# Nanobody variants against Nucleoredoxin-like protein 2

Target, human Nucleoredoxin-like protein 2 (NXNL2): MVDILGERHLVTCKGATVEAEAALQNKVVALYFAAARCAPSRDFTPLLCDFYTALVAEARRPAPFEVVFVSADGSSQEMLDFMRELHGAWLALPFHDPYRHELRKRYNVTAIPKLVIVKQNGEVITNKGRKQIRERGLACFQDWVEAADIFQNFSV

Starting nanobody, numbered sequentially along the chain: QLQLVESGGGLVQPGGSLRLSCEASGFTFRNYAMGWYRQAPGKQRELVAFITYEGRTNYADSVKGRFTISRDNAKNTVYLQMNSLRPEDTAIYYCAAGVYTMVWPSGSYEVTFDYWGKGTPVTVSS

Modelled complex:
Amino acid sequence: MVDILGERHLVTCKGATVEAEAALQNKVVALYFAAARCAPSRDFTPLLCDFYTALVAEARRPAPFEVVFVSADGSSQEMLDFMRELHGAWLALPFHDPYRHELRKRYNVTAIPKLVIVKQNGEVITNKGRKQIRERGLACFQDWVEAADIFQNFSV
Amino acid sequence: QLQLVESGGGLVQPGGSLRLSCEASGFTFRNYAMGWYRQAPGKQRELVAFITYEGRTNYADSVKGRFTISRDNAKNTVYLQMNSLRPEDTAIYYCAAGVYTMVWPSGSYEVTFDYWGKGTPVTVSS
């Protein structure tokens, strides 16, 4: 994740700060562009939460998967309320980090919600993560982890 | 597996009315926007209308004020009420389902339709 999140810090829904490199190293990363006042974001977020919970929280061995919420909300309170109400136990860019806007531009996000699955170097595995989860459920993660080539990074 | 089955097409005189229905099965209906497309012989398929789960609608200019899309989420069914029919409305009408997004920052909705019914023919002629 050095290429796109580097030395940045991420936040949990409880306000705890974590270092992006430590939290995301050797994982498939999903960049989740969404907003609380966006009806389709509110429709999709519970489905993403179920997906994440099955892969990470309820799995016998947690999958190497993390979600980073990139908020398009108008205030930090709207962002935090959205995370507390509907999100899973994943991470977010801080509301005041202007990098939220740079990531939206980098991945050409013109409509939300958008779920972009990326490799450790920020290369896109798929920009259709929402569609794949809706259509295939947990099965789509197998394709993502194979494309991410994570075990080669681990063997260093 | 998602399936869409249309009904209610037929022959009708100009100025008449028809109500198309589309019953969906094999998916969670609340997760999808529903739409109607039509294709006249020799022409490209065109969007007629779509409706989001919360009831936000969009219509082609050619049908505004004459057609009404609605959905019954409890019955997994979407409808197209077609009034004041004209010969140019003659086409095969397809039900479609897709995901939708909000265009940023405008707040308008965009739909990508991935699932299609087999179509129901509508003929408007004397």

Every structure and binding change here comes from a computational model, not from measurement.

## CDR2 and CDR3

Q: Is the E54F variant, altered in CDR2, a weaker or stronger partner for the target?

A: Weaker, by prediction. Binder E54 sits near the like-charged target D43, yet with phenylalanine the model finds no reliable pose, so contacts cannot explain the loss. The starting design remains the baseline.

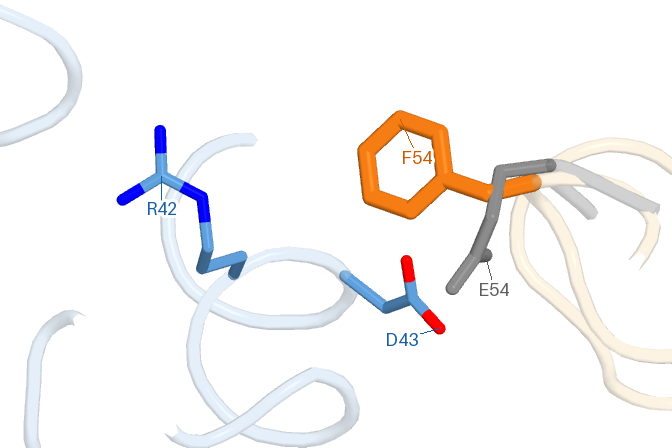
E54F near target R42 and D43, with the old side chain gray, the new one orange and target residues blue. Only one of the repeated predictions is pictured each time, with dashes for its possible hydrogen bonds; the text goes by what most predictions agree on, which may be fewer bonds.

Q: Could W104T, in CDR3, cost the binder some of its grip?

A: Yes, the predicted grip loosens. Binder W104 rests against target A72 and I112 and forms a backbone hydrogen bond with target T110. The variant's placement is uncertain, but threonine is probably too small to replace the ring. Tryptophan stays.

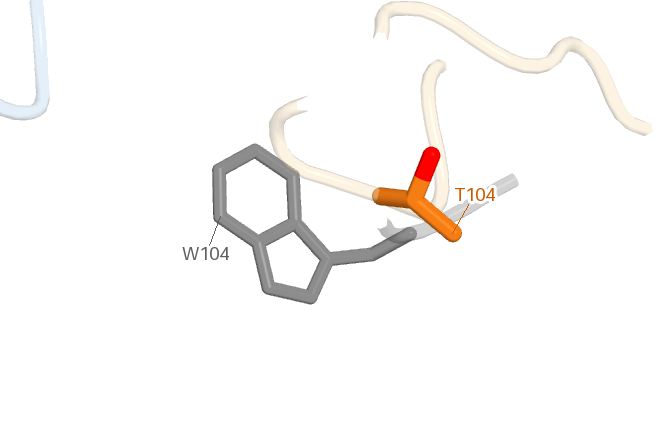
W104T, with the old binder overlaid on the new pose and no target residue close enough to draw.

## CDR1 and the target's helices

Q: Does N31D strengthen how the binder holds onto the target?

A: Yes, it greatly strengthens modelled binding and becomes the baseline. Asparagine merely lies against target R134. Aspartate keeps that contact, adds target F44 and forms salt bridges with target R130 and R134. Pairing with these helical arginines likely outweighs a lost hydrogen bond between binder Y100 and target D43.

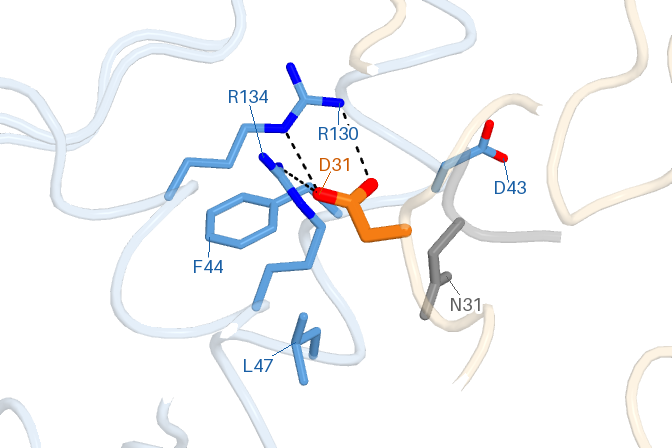
N31D among target D43, F44, L47, R130 and R134.

## CDR3 and CDR1 along the target's loops and helices

Q: May I ask whether M102I, in CDR3, reduces the binder's hold?

A: Yes, the predicted hold is sharply reduced, so methionine stays. It nestles against target C38 and I112, pairing backbones with the latter. Isoleucine branches next to the backbone and might disturb that pairing, though no dependable pose shows this.

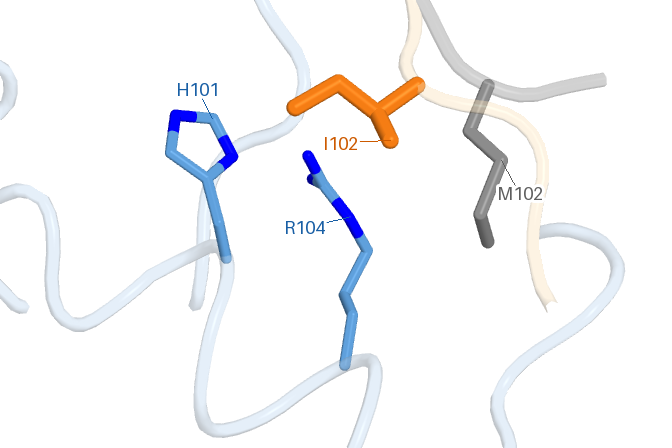
M102I overlaid in the new pose, with target H101 and R104.

Q: Would you call R30S, in CDR1, a gain or a loss for binding?

A: A large computed loss, so arginine stays. Binder R30 touches target L47 and forms a salt bridge with target D50. The variant cannot be placed reliably, but serine presumably lacks the reach and charge for those roles.

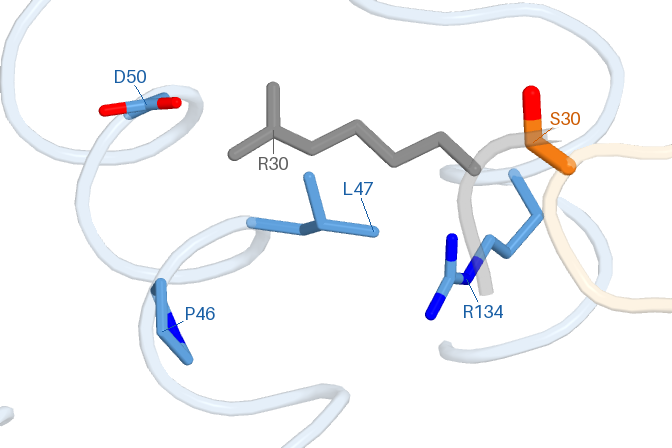
R30S with target P46, L47, D50 and R134.

Q: Does V103Y, in CDR3, retain, exceed or fall short of the baseline's binding?

A: It falls short in the model and is dropped. Valine only grazes target T110 and A111, while tyrosine settles against A111. However, binder D31 loses target F44 and its bridge to target R130, and binder R30 leaves target L47. The larger ring may shift the binder at CDR1's expense.

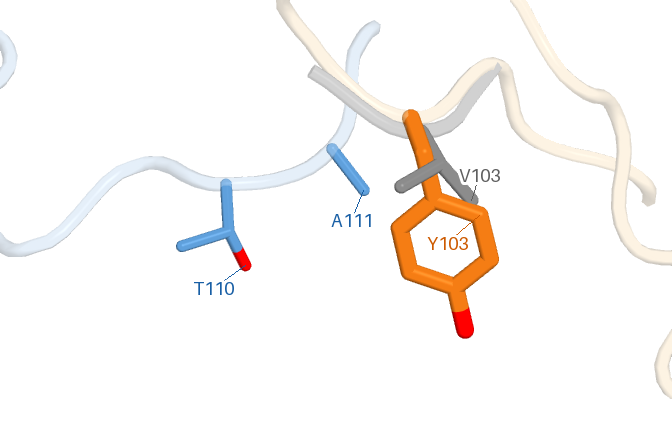
V103Y beside target T110 and A111.

Q: Does V99Q, also in CDR3, make a weaker or stronger partner?

A: Weaker, the model suggests, leaving the baseline unchanged. Valine brushes target R130 and R134. Glutamine makes fuller contact with R130, but binder R30 loses target L47 and D50, which may cost more than is gained.

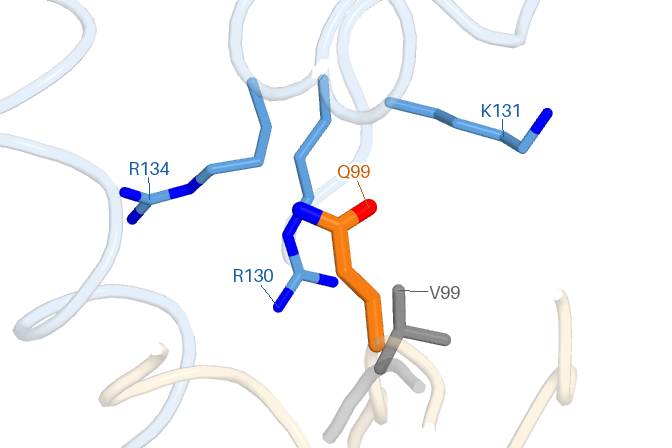
V99Q near target R130, K131 and R134.

Q: Could V99E cost the binder some of its grip?

A: No, the predicted grip tightens greatly, and V99E joins N31D in the baseline. Where valine made glancing contact, glutamate lies against target R130 and R134 and forms salt bridges with both, although binder D114 loses its bridge to target K131. Since glutamine has nearly the same shape, charge is the likely cause.

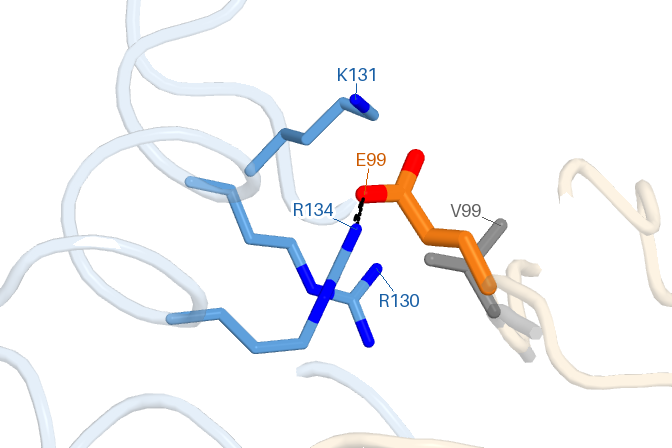
V99E near target R130, K131 and R134.

Q: Does M102Y strengthen the binder's hold?

A: No, computed binding stays roughly where it was, and methionine is kept. Tyrosine preserves the contacts with target C38 and I112, including the backbone hydrogen bond. Compared with isoleucine, this suggests that bulk is easier to accommodate here than branching beside the backbone.

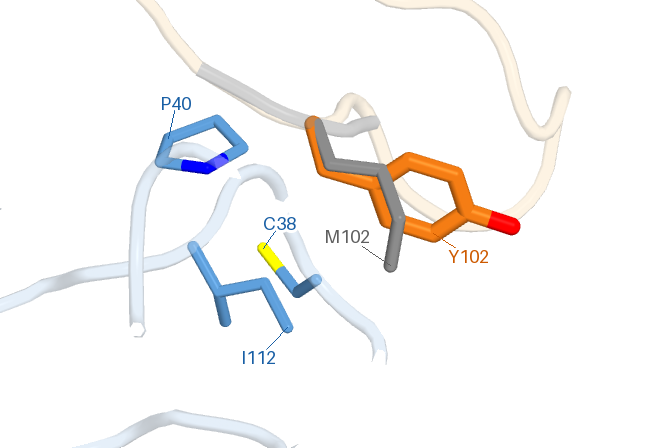
M102Y with target C38, P40 and I112.

## CDR2 and target D43

Q: If I may ask, does R56K reduce how well the binder holds on?

A: No, the predicted hold is essentially unaffected, and arginine remains. Binder R56 touches target A39 and forms a salt bridge with target D43, whereas lysine finds no lasting partner. New contacts elsewhere, including binder Y53 against target D43, may compensate.

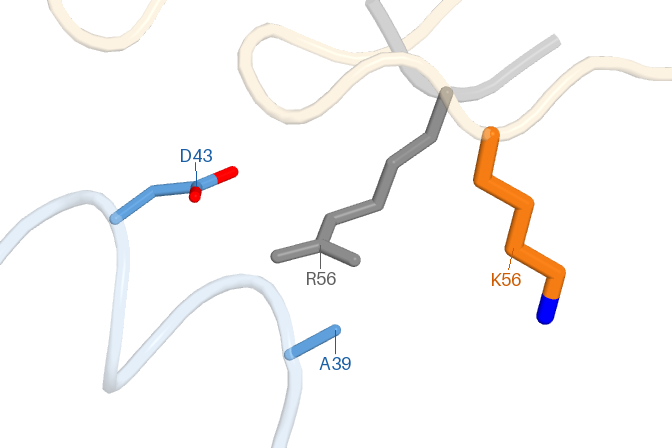
R56K with target A39 and D43.

Q: In your view, is E54S a gain or a loss for binding?

A: Seemingly neither; the model calls it a wash, and the baseline stands. Serine replaces glutamate's like-charge encounter with target D43 with a hydrogen bond. Binder R56 loses its salt bridge to that same aspartate, perhaps cancelling the benefit.

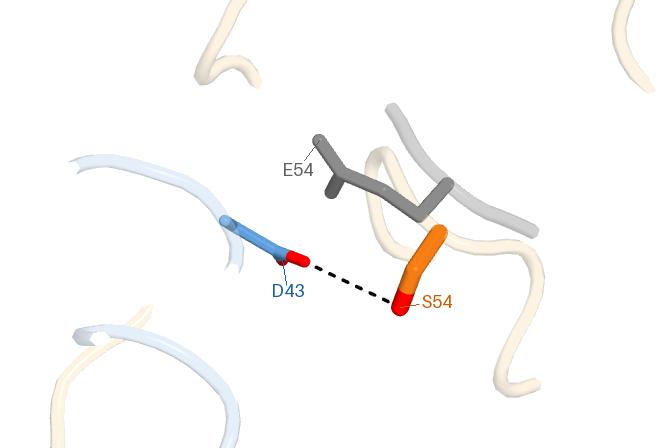
E54S beside target D43.

Q: Does E54G retain, exceed or fall short of the baseline's binding?

A: It exceeds it, by prediction, and enters the baseline. With the acidic side chain gone, glycine's backbone hydrogen-bonds to target D43, and binder Y53 rests against that residue, though binder R56 again loses its bridge. Phenylalanine and serine also remove the charge without helping, so glycine's smallness or flexibility probably matters.

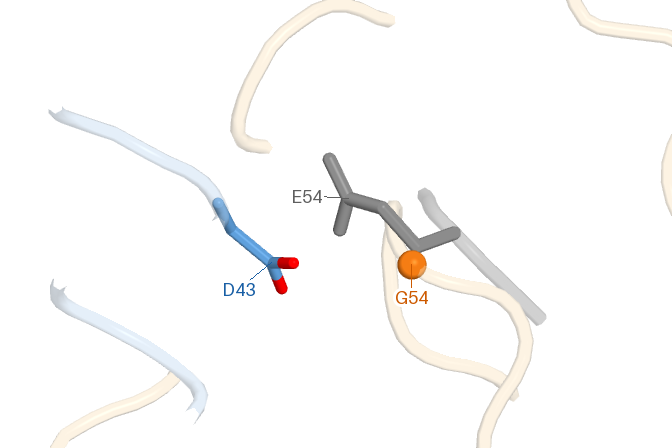
E54G beside target D43.

## CDR1 and the target's arginines

Q: Is the D31M variant a weaker or stronger partner?

A: Much weaker, the model indicates, so aspartate stays. Methionine touches target D43 and R134 but gives up target F44 and the bridges to target R130 and R134. Neighbouring binder R30 also loses target P46, L47 and D50, suggesting that the aspartate helps position the loop.

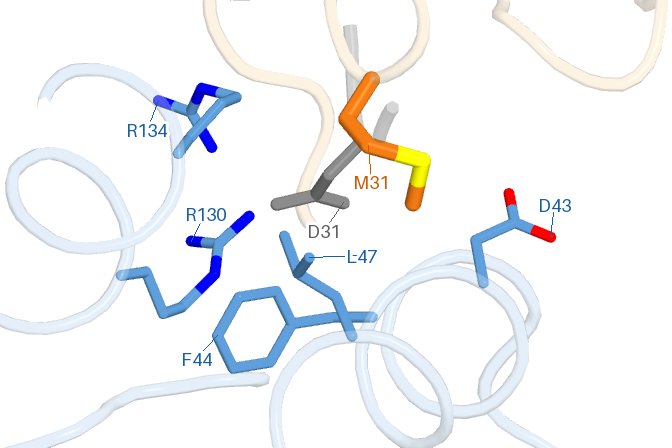
D31M among target D43, F44, L47, R130 and R134.

Q: Could D31W cost the binder some grip?

A: Yes, the modelled grip loosens, and the baseline stands. Tryptophan spreads across target P46, L47 and R134, but aspartate's salt bridges vanish and binder R30 again loses its partners. The added packing appears to replace only part of what the charge provides.

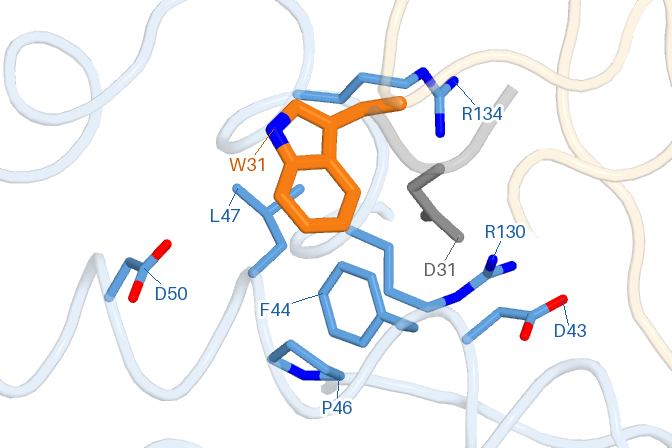
D31W among target P46, L47, D50, R130 and R134.

## The whole interface

The best variant in the series carries the substitutions N31D, E54G and V99E. It has a confidently modelled interface and is predicted to bind far better than the starting nanobody.

Its sequence: QLQLVESGGGLVQPGGSLRLSCEASGFTFRDYAMGWYRQAPGKQRELVAFITYGGRTNYADSVKGRFTISRDNAKNTVYLQMNSLRPEDTAIYYCAAGEYTMVWPSGSYEVTFDYWGKGTPVTVSS

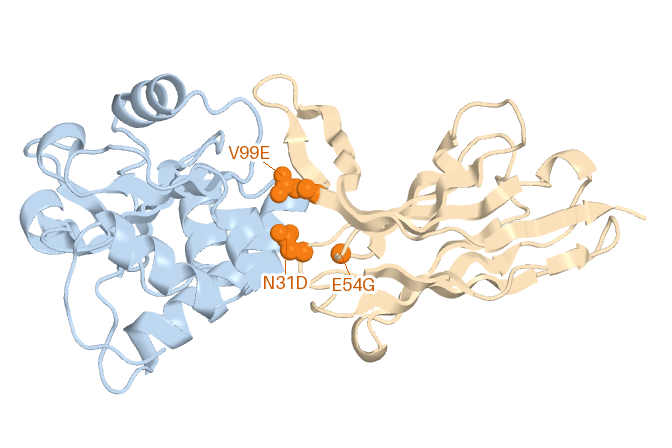
The final complex, with the target pale blue, the binder pale orange and side chains that differ from the start as orange spheres.

The predictions favor acidic side chains at binder positions 31 and 99, both pairing with target R130 and R134, and arginine at binder position 30 to reach target L47 and D50. Along the target's loops, they favor methionine or tyrosine at binder position 102 and tryptophan at 104, combining packing with backbone hydrogen bonds to target I112 and T110. Opposite target D43, glycine does best of the residues tried at binder position 54, while position 56 accepts arginine or lysine.

In the binder, the predictions argue against neutral replacements for the acids at 31 and 99, short polar side chains at 30 and 104, isoleucine at 102, and aromatic bulk at 54 and 103.